Side-chain preferences of a nanobody directed against RaiA

A glutamine on one strand of the target sits where all three of the starting nanobody's binding loops converge. The target is RaiA, a ribosome-associated translation inhibitor from Vibrio. Every structure and outcome described here is computed, and no affinity measurement supports them.

Target sequence: MKVNMTGKNIELTSAIRAHIESKFKKLEKWQVDIISCQATISEEPNKQKKIEAVISVPKGQLIASASQEDLYAAINEVEQKLERQLNKLRHKPSARRAEKPELEPVE

Starting nanobody: QVQLVESGGGLVQAGGSLRLSCVVSGSFSGNYLFGWYRQAPGKQRELVAAINDDGNANYVDSVKGRFTISKDNAKKTVYLQMNSLKPEDTADYFCNLVLFGHGLENVWGQGTQVTVSS

Numbering runs sequentially along each chain and follows no antibody scheme. The glutamine is target Gln38, which hydrogen-bonds with the binder's Asn52, Asp53 and Tyr32 backbone. Nearby, CDR3 lies across target Glu52, Val54 and Ile63, while the framework meets the stretch from target Ser56 to Gln61. Each step edits the binder and is judged against the incumbent, the best design so far.

1. Phe100Leu alters a CDR3 residue resting on target Gln38, Ala39, Thr40, Glu52 and Val54. Predicted binding is improved. Leucine keeps these contacts and adds target Ala53, so a smaller, branched side chain may settle against the strands more easily than a rigid ring. This design becomes the incumbent.

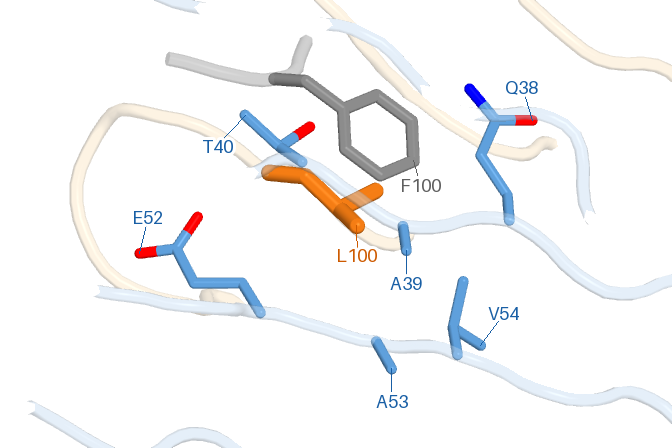
Phe100Leu beside target Gln38, Ala39, Thr40, Glu52, Ala53 and Val54, with the old side chain gray, the new one orange and target residues blue. Here and below, any dashes link polar atoms that lie close in one sampled model; a bond that most other predictions lack is treated as absent in the text.

2. Asn56Asp acts on a CDR2 residue that only grazes target Asn4. The edit is predicted to impair binding severely. Aspartate gains a hydrogen bond to Asn4, while binder Leu100 leaves target Thr40. These changes hardly explain so large a loss; extra negative charge near binder Asp53 and Asp54 may be responsible.

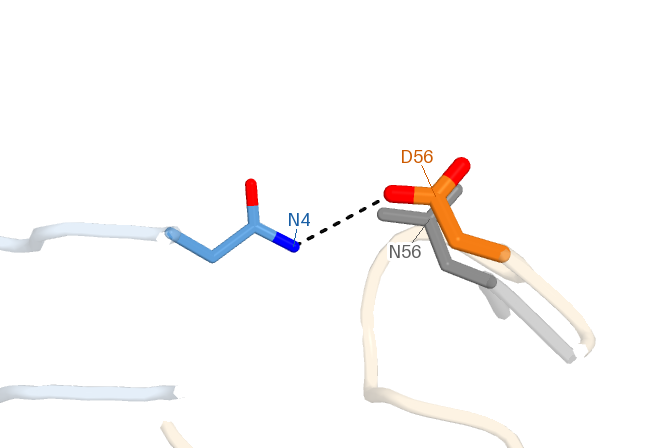
Asn56Asp beside target Asn4.

3. Leu104Ile changes the branching of a CDR3 side chain lying against target Glu52, Ile63, Ala64 and Ser65. It is predicted to boost binding. Isoleucine retains only Glu52 and Ile63. Elsewhere, binder Asn31 gains a hydrogen bond to the backbone of target Ala39, and Leu100 withdraws from target Thr40, Glu52 and Ala53. The contacts offer no clear explanation, though branching nearer the backbone may steady the loop. The incumbent now carries Phe100Leu/Leu104Ile.

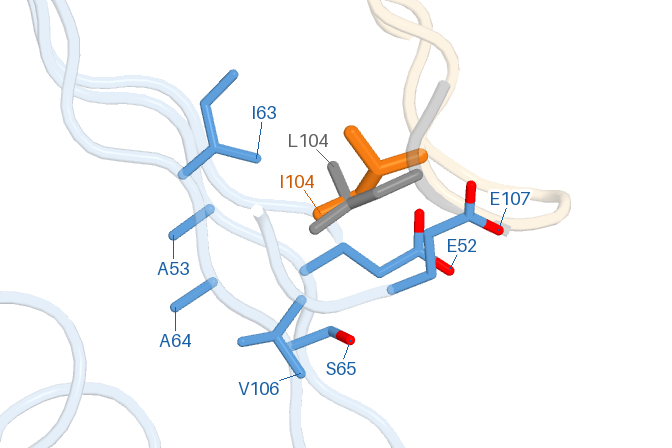
Leu104Ile with target Glu52, Ile63, Ala64 and Ser65 among the surrounding residues.

4. Asn52His replaces a CDR2 residue that lies against target Gln38 and hydrogen-bonds to it. Predicted binding is essentially unchanged. Histidine spreads over target Asn4, Ser36, Cys37 and Gln38, bonding to Ser36 and Gln38, but binder Asn31 loses its bonds to target Gln38 and Ala39. Gains and losses seem to cancel, and the incumbent stands.

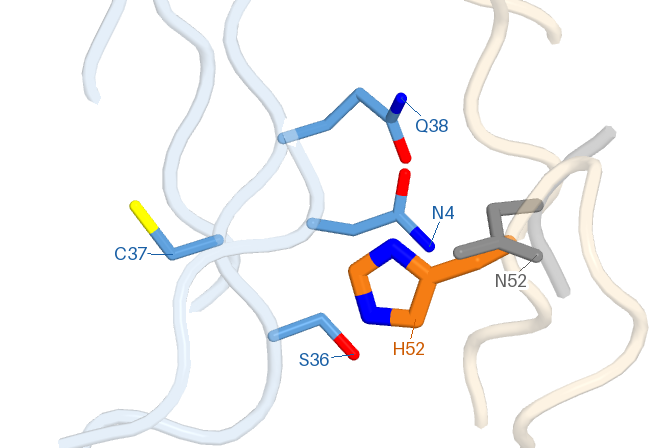
Asn52His beside target Asn4, Ser36, Cys37 and Gln38.

5. Gly101Ala adds a methyl group in CDR3, where the backbone hydrogen-bonds to target Lys8 and Glu52. Here predicted binding is reduced. Alanine keeps only the Lys8 bond, and new backbone bonds from binder Leu100 to target Thr40 and from Ile104 to target Glu52 do not compensate. The loop probably favors a conformation that glycine adopts more readily.

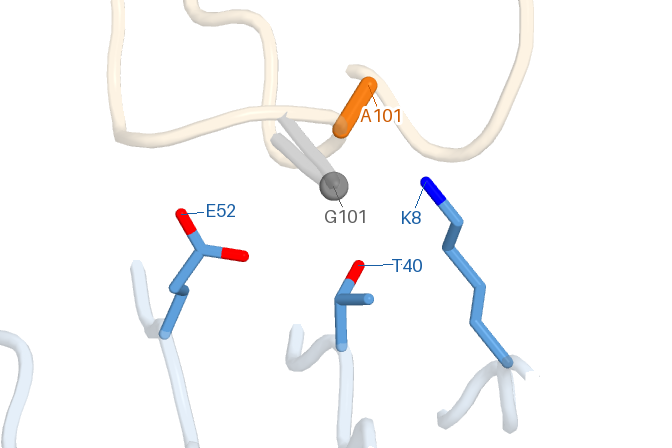
Gly101Ala beside target Lys8, Thr40 and Glu52.

6. Asn31Ser shortens a CDR1 residue that touches target Thr6 and hydrogen-bonds to target Gln38, Thr40 and the Ala39 backbone. The edit leaves predicted binding about level. Serine still bonds to Gln38 and Thr40, suggesting that a small hydroxyl side chain suffices and that the Thr6 and Ala39 contacts are dispensable. The incumbent keeps asparagine.

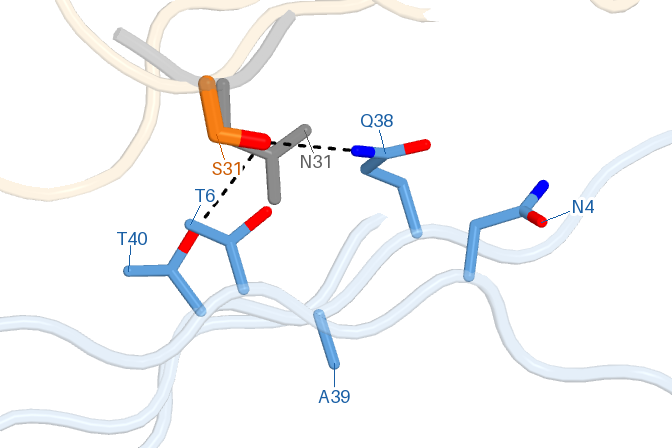
Asn31Ser near target Thr6, Gln38, Ala39 and Thr40.

7. Asp54Glu lengthens a CDR2 acid that hydrogen-bonds to target Asn4. No appreciable change in binding is predicted. Glutamate preserves the charge but merely brushes Asn4, so that bond appears to contribute little. The edit is not carried forward.

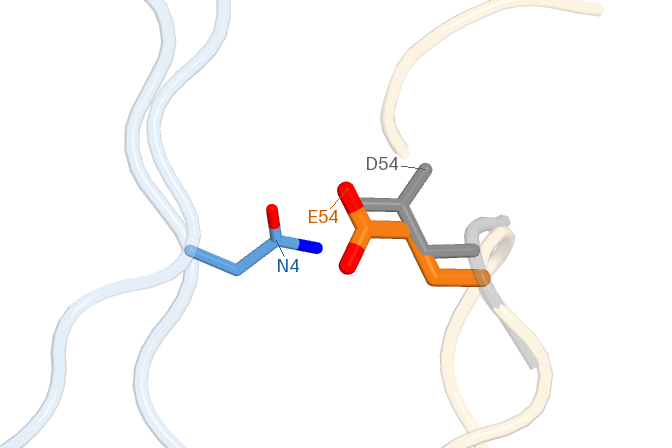
Asp54Glu beside target Asn4.

8. Asn52Gln extends the CDR2 amide that meets target Gln38. Predicted binding holds steady. Glutamine makes only faint contact with target Asn4, Ser36, Cys37 and Gln38; binder Asn31 loses its bonds to Gln38 and Ala39, and Leu33 leaves Ser36. The direct bond from position 52 to Gln38 therefore seems inessential. The incumbent remains.

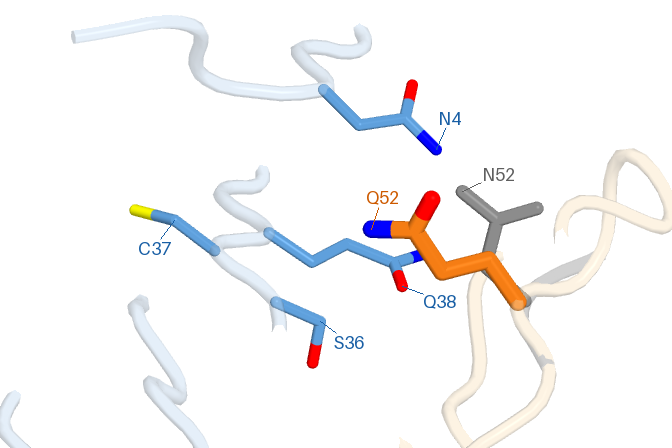
Asn52Gln beside target Asn4, Ser36, Cys37 and Gln38.

9. Leu100Phe restores the original ring, now alongside Ile104, where leucine contacts target Gln38, Ala39 and Val54. This is predicted to diminish binding. Phenylalanine reaches target Thr40, Glu52 and Ala53 but leaves Ala39. Binder Leu33 and Val98 both lose target Val54, although Ile104 gains it. The ring may crowd its hydrophobic neighbors, and leucine is preferred in both backgrounds tested.

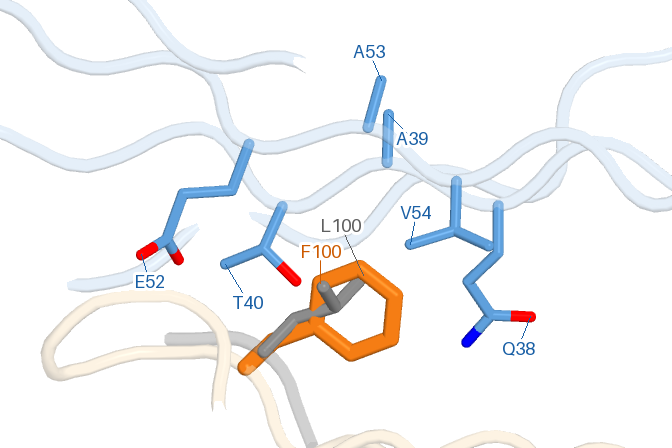
Leu100Phe beside target Gln38, Ala39, Thr40, Glu52, Ala53 and Val54.

10. Val98Lys changes a CDR3 residue seated on target Val54 and Ile63. Predicted binding is sharply reduced. The variant yields no reliable bound structure, so its contacts are unknown. A long, charged side chain is probably hard to accommodate against these aliphatic residues, which offer it no polar partner.

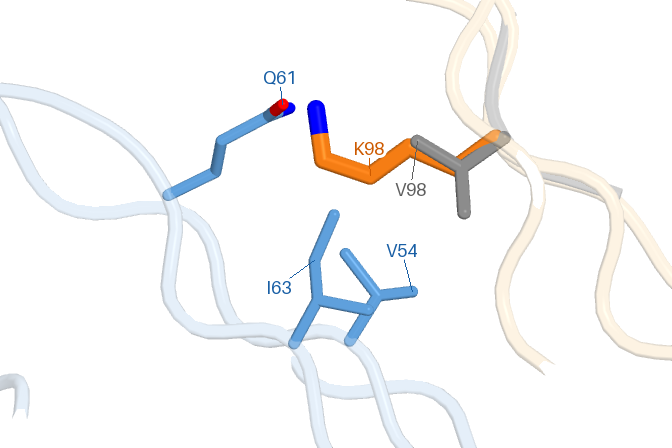
Val98Lys, laid onto the earlier design's pose, near target Val54, Gln61 and Ile63.

11. Asn52Glu places an acid at the CDR2 position bonded to target Gln38. The edit is predicted to impair binding greatly. Glutamate bonds instead to target Asn4 and Ser36, and binder Asn31 loses its Gln38 and Ala39 bonds. Glutamine, of nearly the same shape, gave up the same bonds without penalty. Charge is thus the likelier cause, perhaps through partial burial or repulsion from binder Asp53 and Asp54.

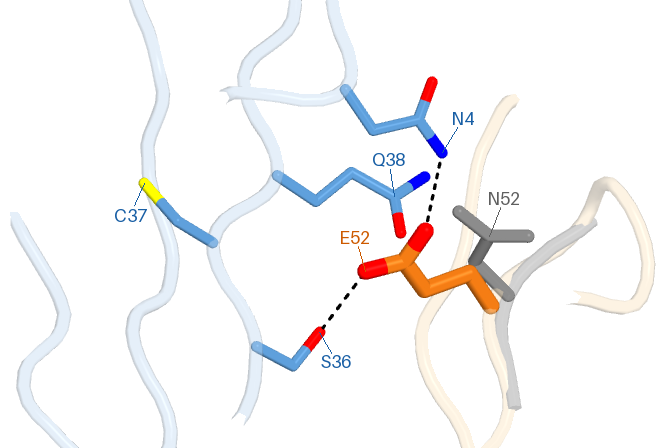
Asn52Glu beside target Asn4, Ser36, Cys37 and Gln38.

12. Leu33Arg substitutes a CDR1 side chain that nestles against target Ser36, Gln38 and Val54. Predicted binding is reduced. Arginine keeps Val54 and hydrogen-bonds to target Ser56 and Gln61, but binder Asn31 and Asn52 lose their bonds to target Gln38. As step 8 tolerates those losses, the cost more plausibly comes from exchanging compact hydrophobic packing for a long cation with no acidic partner.

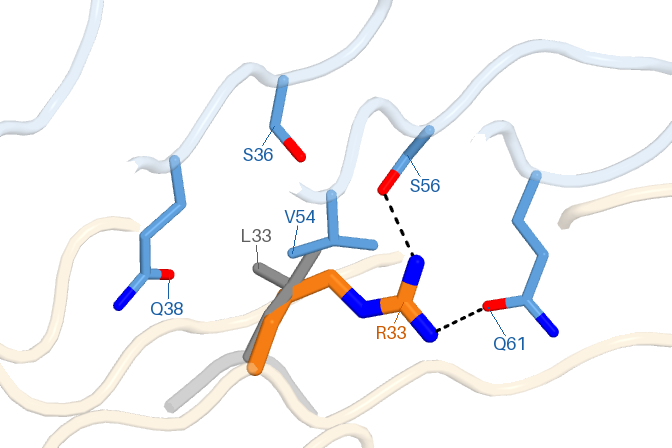
Leu33Arg among target Ser36, Gln38, Val54, Ser56 and Gln61.

13. Asn31Glu returns to the CDR1 residue that touches target Thr6 and bonds to target Gln38, Ala39 and Thr40. A large drop in binding is predicted. Glutamate keeps only the Thr6 contact, and binder Leu33 leaves target Ser36. Unlike asparagine and serine, it cannot donate side-chain hydrogen bonds, and its length and charge probably fit this neutral polar patch poorly.

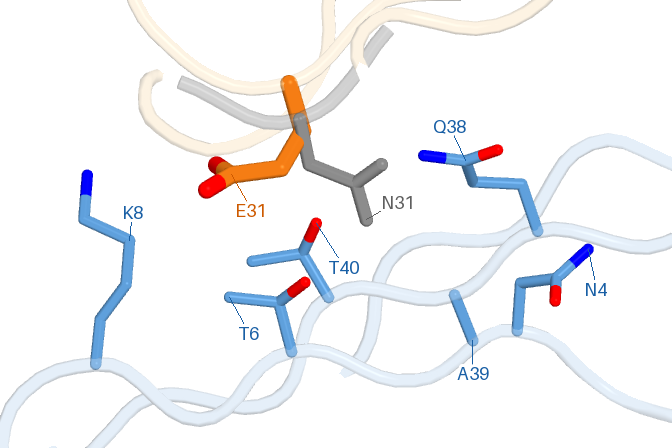
Asn31Glu near target Thr6, Lys8, Gln38, Ala39 and Thr40.

14. His102Phe exchanges the CDR3 ring that hydrogen-bonds to target Lys8. Predicted binding is effectively the same. Phenylalanine lies against the lysine instead, and this nonpolar contact may be worth about as much as the lost bond. Histidine stays in the incumbent.

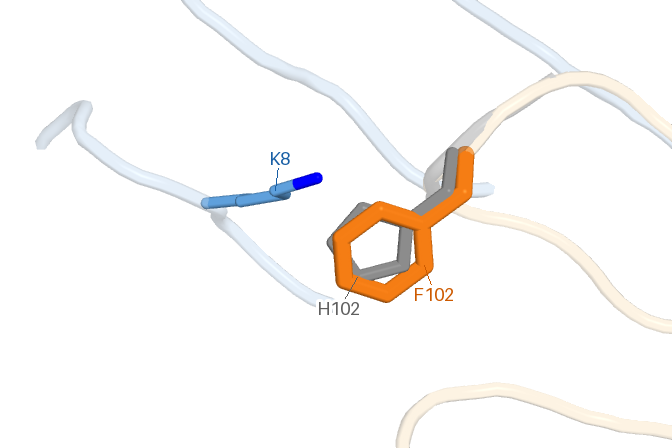
His102Phe beside target Lys8.

15. Tyr32Ser removes the ring from a CDR1 residue whose backbone bonds to target Gln38. The edit is predicted to diminish binding. The backbone bond survives, but binder Asn52 parts from Gln38 and Leu33 from target Ser36. Similar losses were harmless in step 8, so the contacts explain little; the ring may help hold the binder's loops in shape.

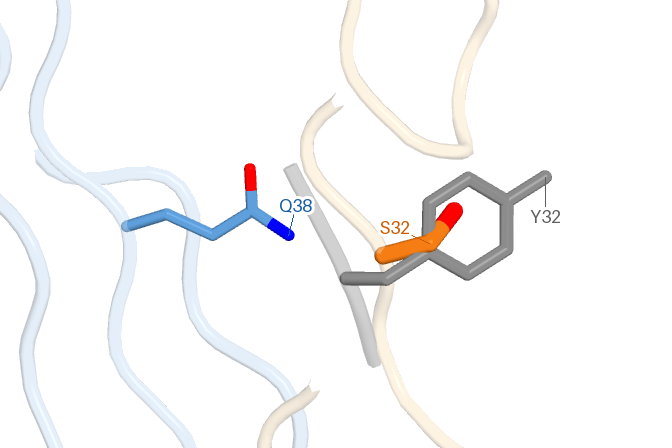
Tyr32Ser beside target Gln38.

16. Asn106Asp converts a CDR3 amide that hydrogen-bonds to target Gln61 and touches target Ile63. Predicted binding is greatly reduced, and no dependable bound structure emerges. Since the side chains are nearly identical in size, the likely causes are the loss of a hydrogen-bond donor and a charge placed against isoleucine.

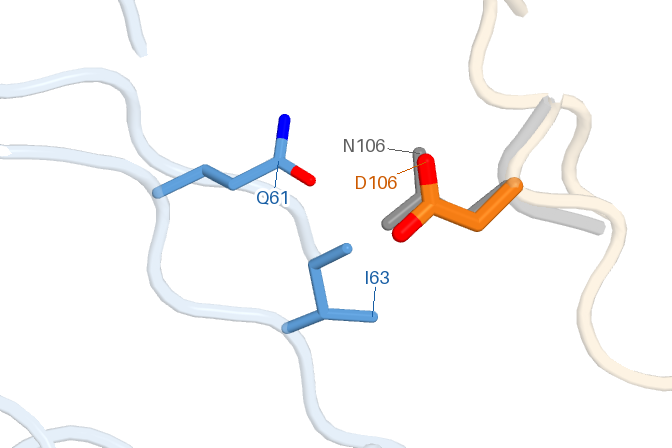
Asn106Asp, laid onto the earlier design's pose, near target Gln61 and Ile63.

The best design overall is the incumbent from step 3, Phe100Leu/Leu104Ile. It is predicted to bind better than the starting nanobody, and its interface is modelled with confidence.

Final nanobody: QVQLVESGGGLVQAGGSLRLSCVVSGSFSGNYLFGWYRQAPGKQRELVAAINDDGNANYVDSVKGRFTISKDNAKKTVYLQMNSLKPEDTADYFCNLVLLGHGIENVWGQGTQVTVSS

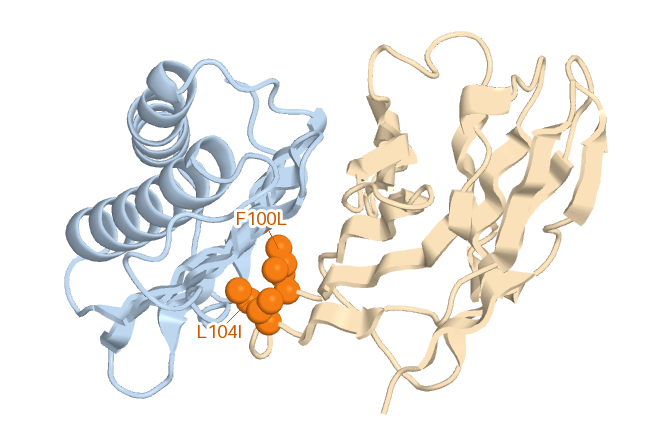
The whole final complex, with the target pale blue, the binder pale orange and the side chains that differ from the start as orange spheres.

The predictions favor compact aliphatic side chains over the patch around target Val54 and Ile63: leucine at binder positions 33 and 100, valine at 98 and isoleucine at 104. Around target Gln38 and Thr40 they favor neutral polar residues, with asparagine or serine at binder position 31 and asparagine, histidine or glutamine at 52. The binder's Asn106 suits target Gln61, Gly101 suits the backbone bonding to target Lys8 and Glu52, and Tyr32 is worth keeping. Binder positions 54 and 102 tolerate the similar residues tried. The framework's Tyr37, Leu47 and Val60 also line the interface but are untested.

The main thing to avoid is new charge: acids at binder positions 31, 52, 56 and 106 and bases at 33 and 98 are all predicted to impair binding, even where they form new hydrogen bonds. Added bulk at 100 or 101 is also disfavored. On this surface, the predictions reward close, uncharged fit more than additional contacts.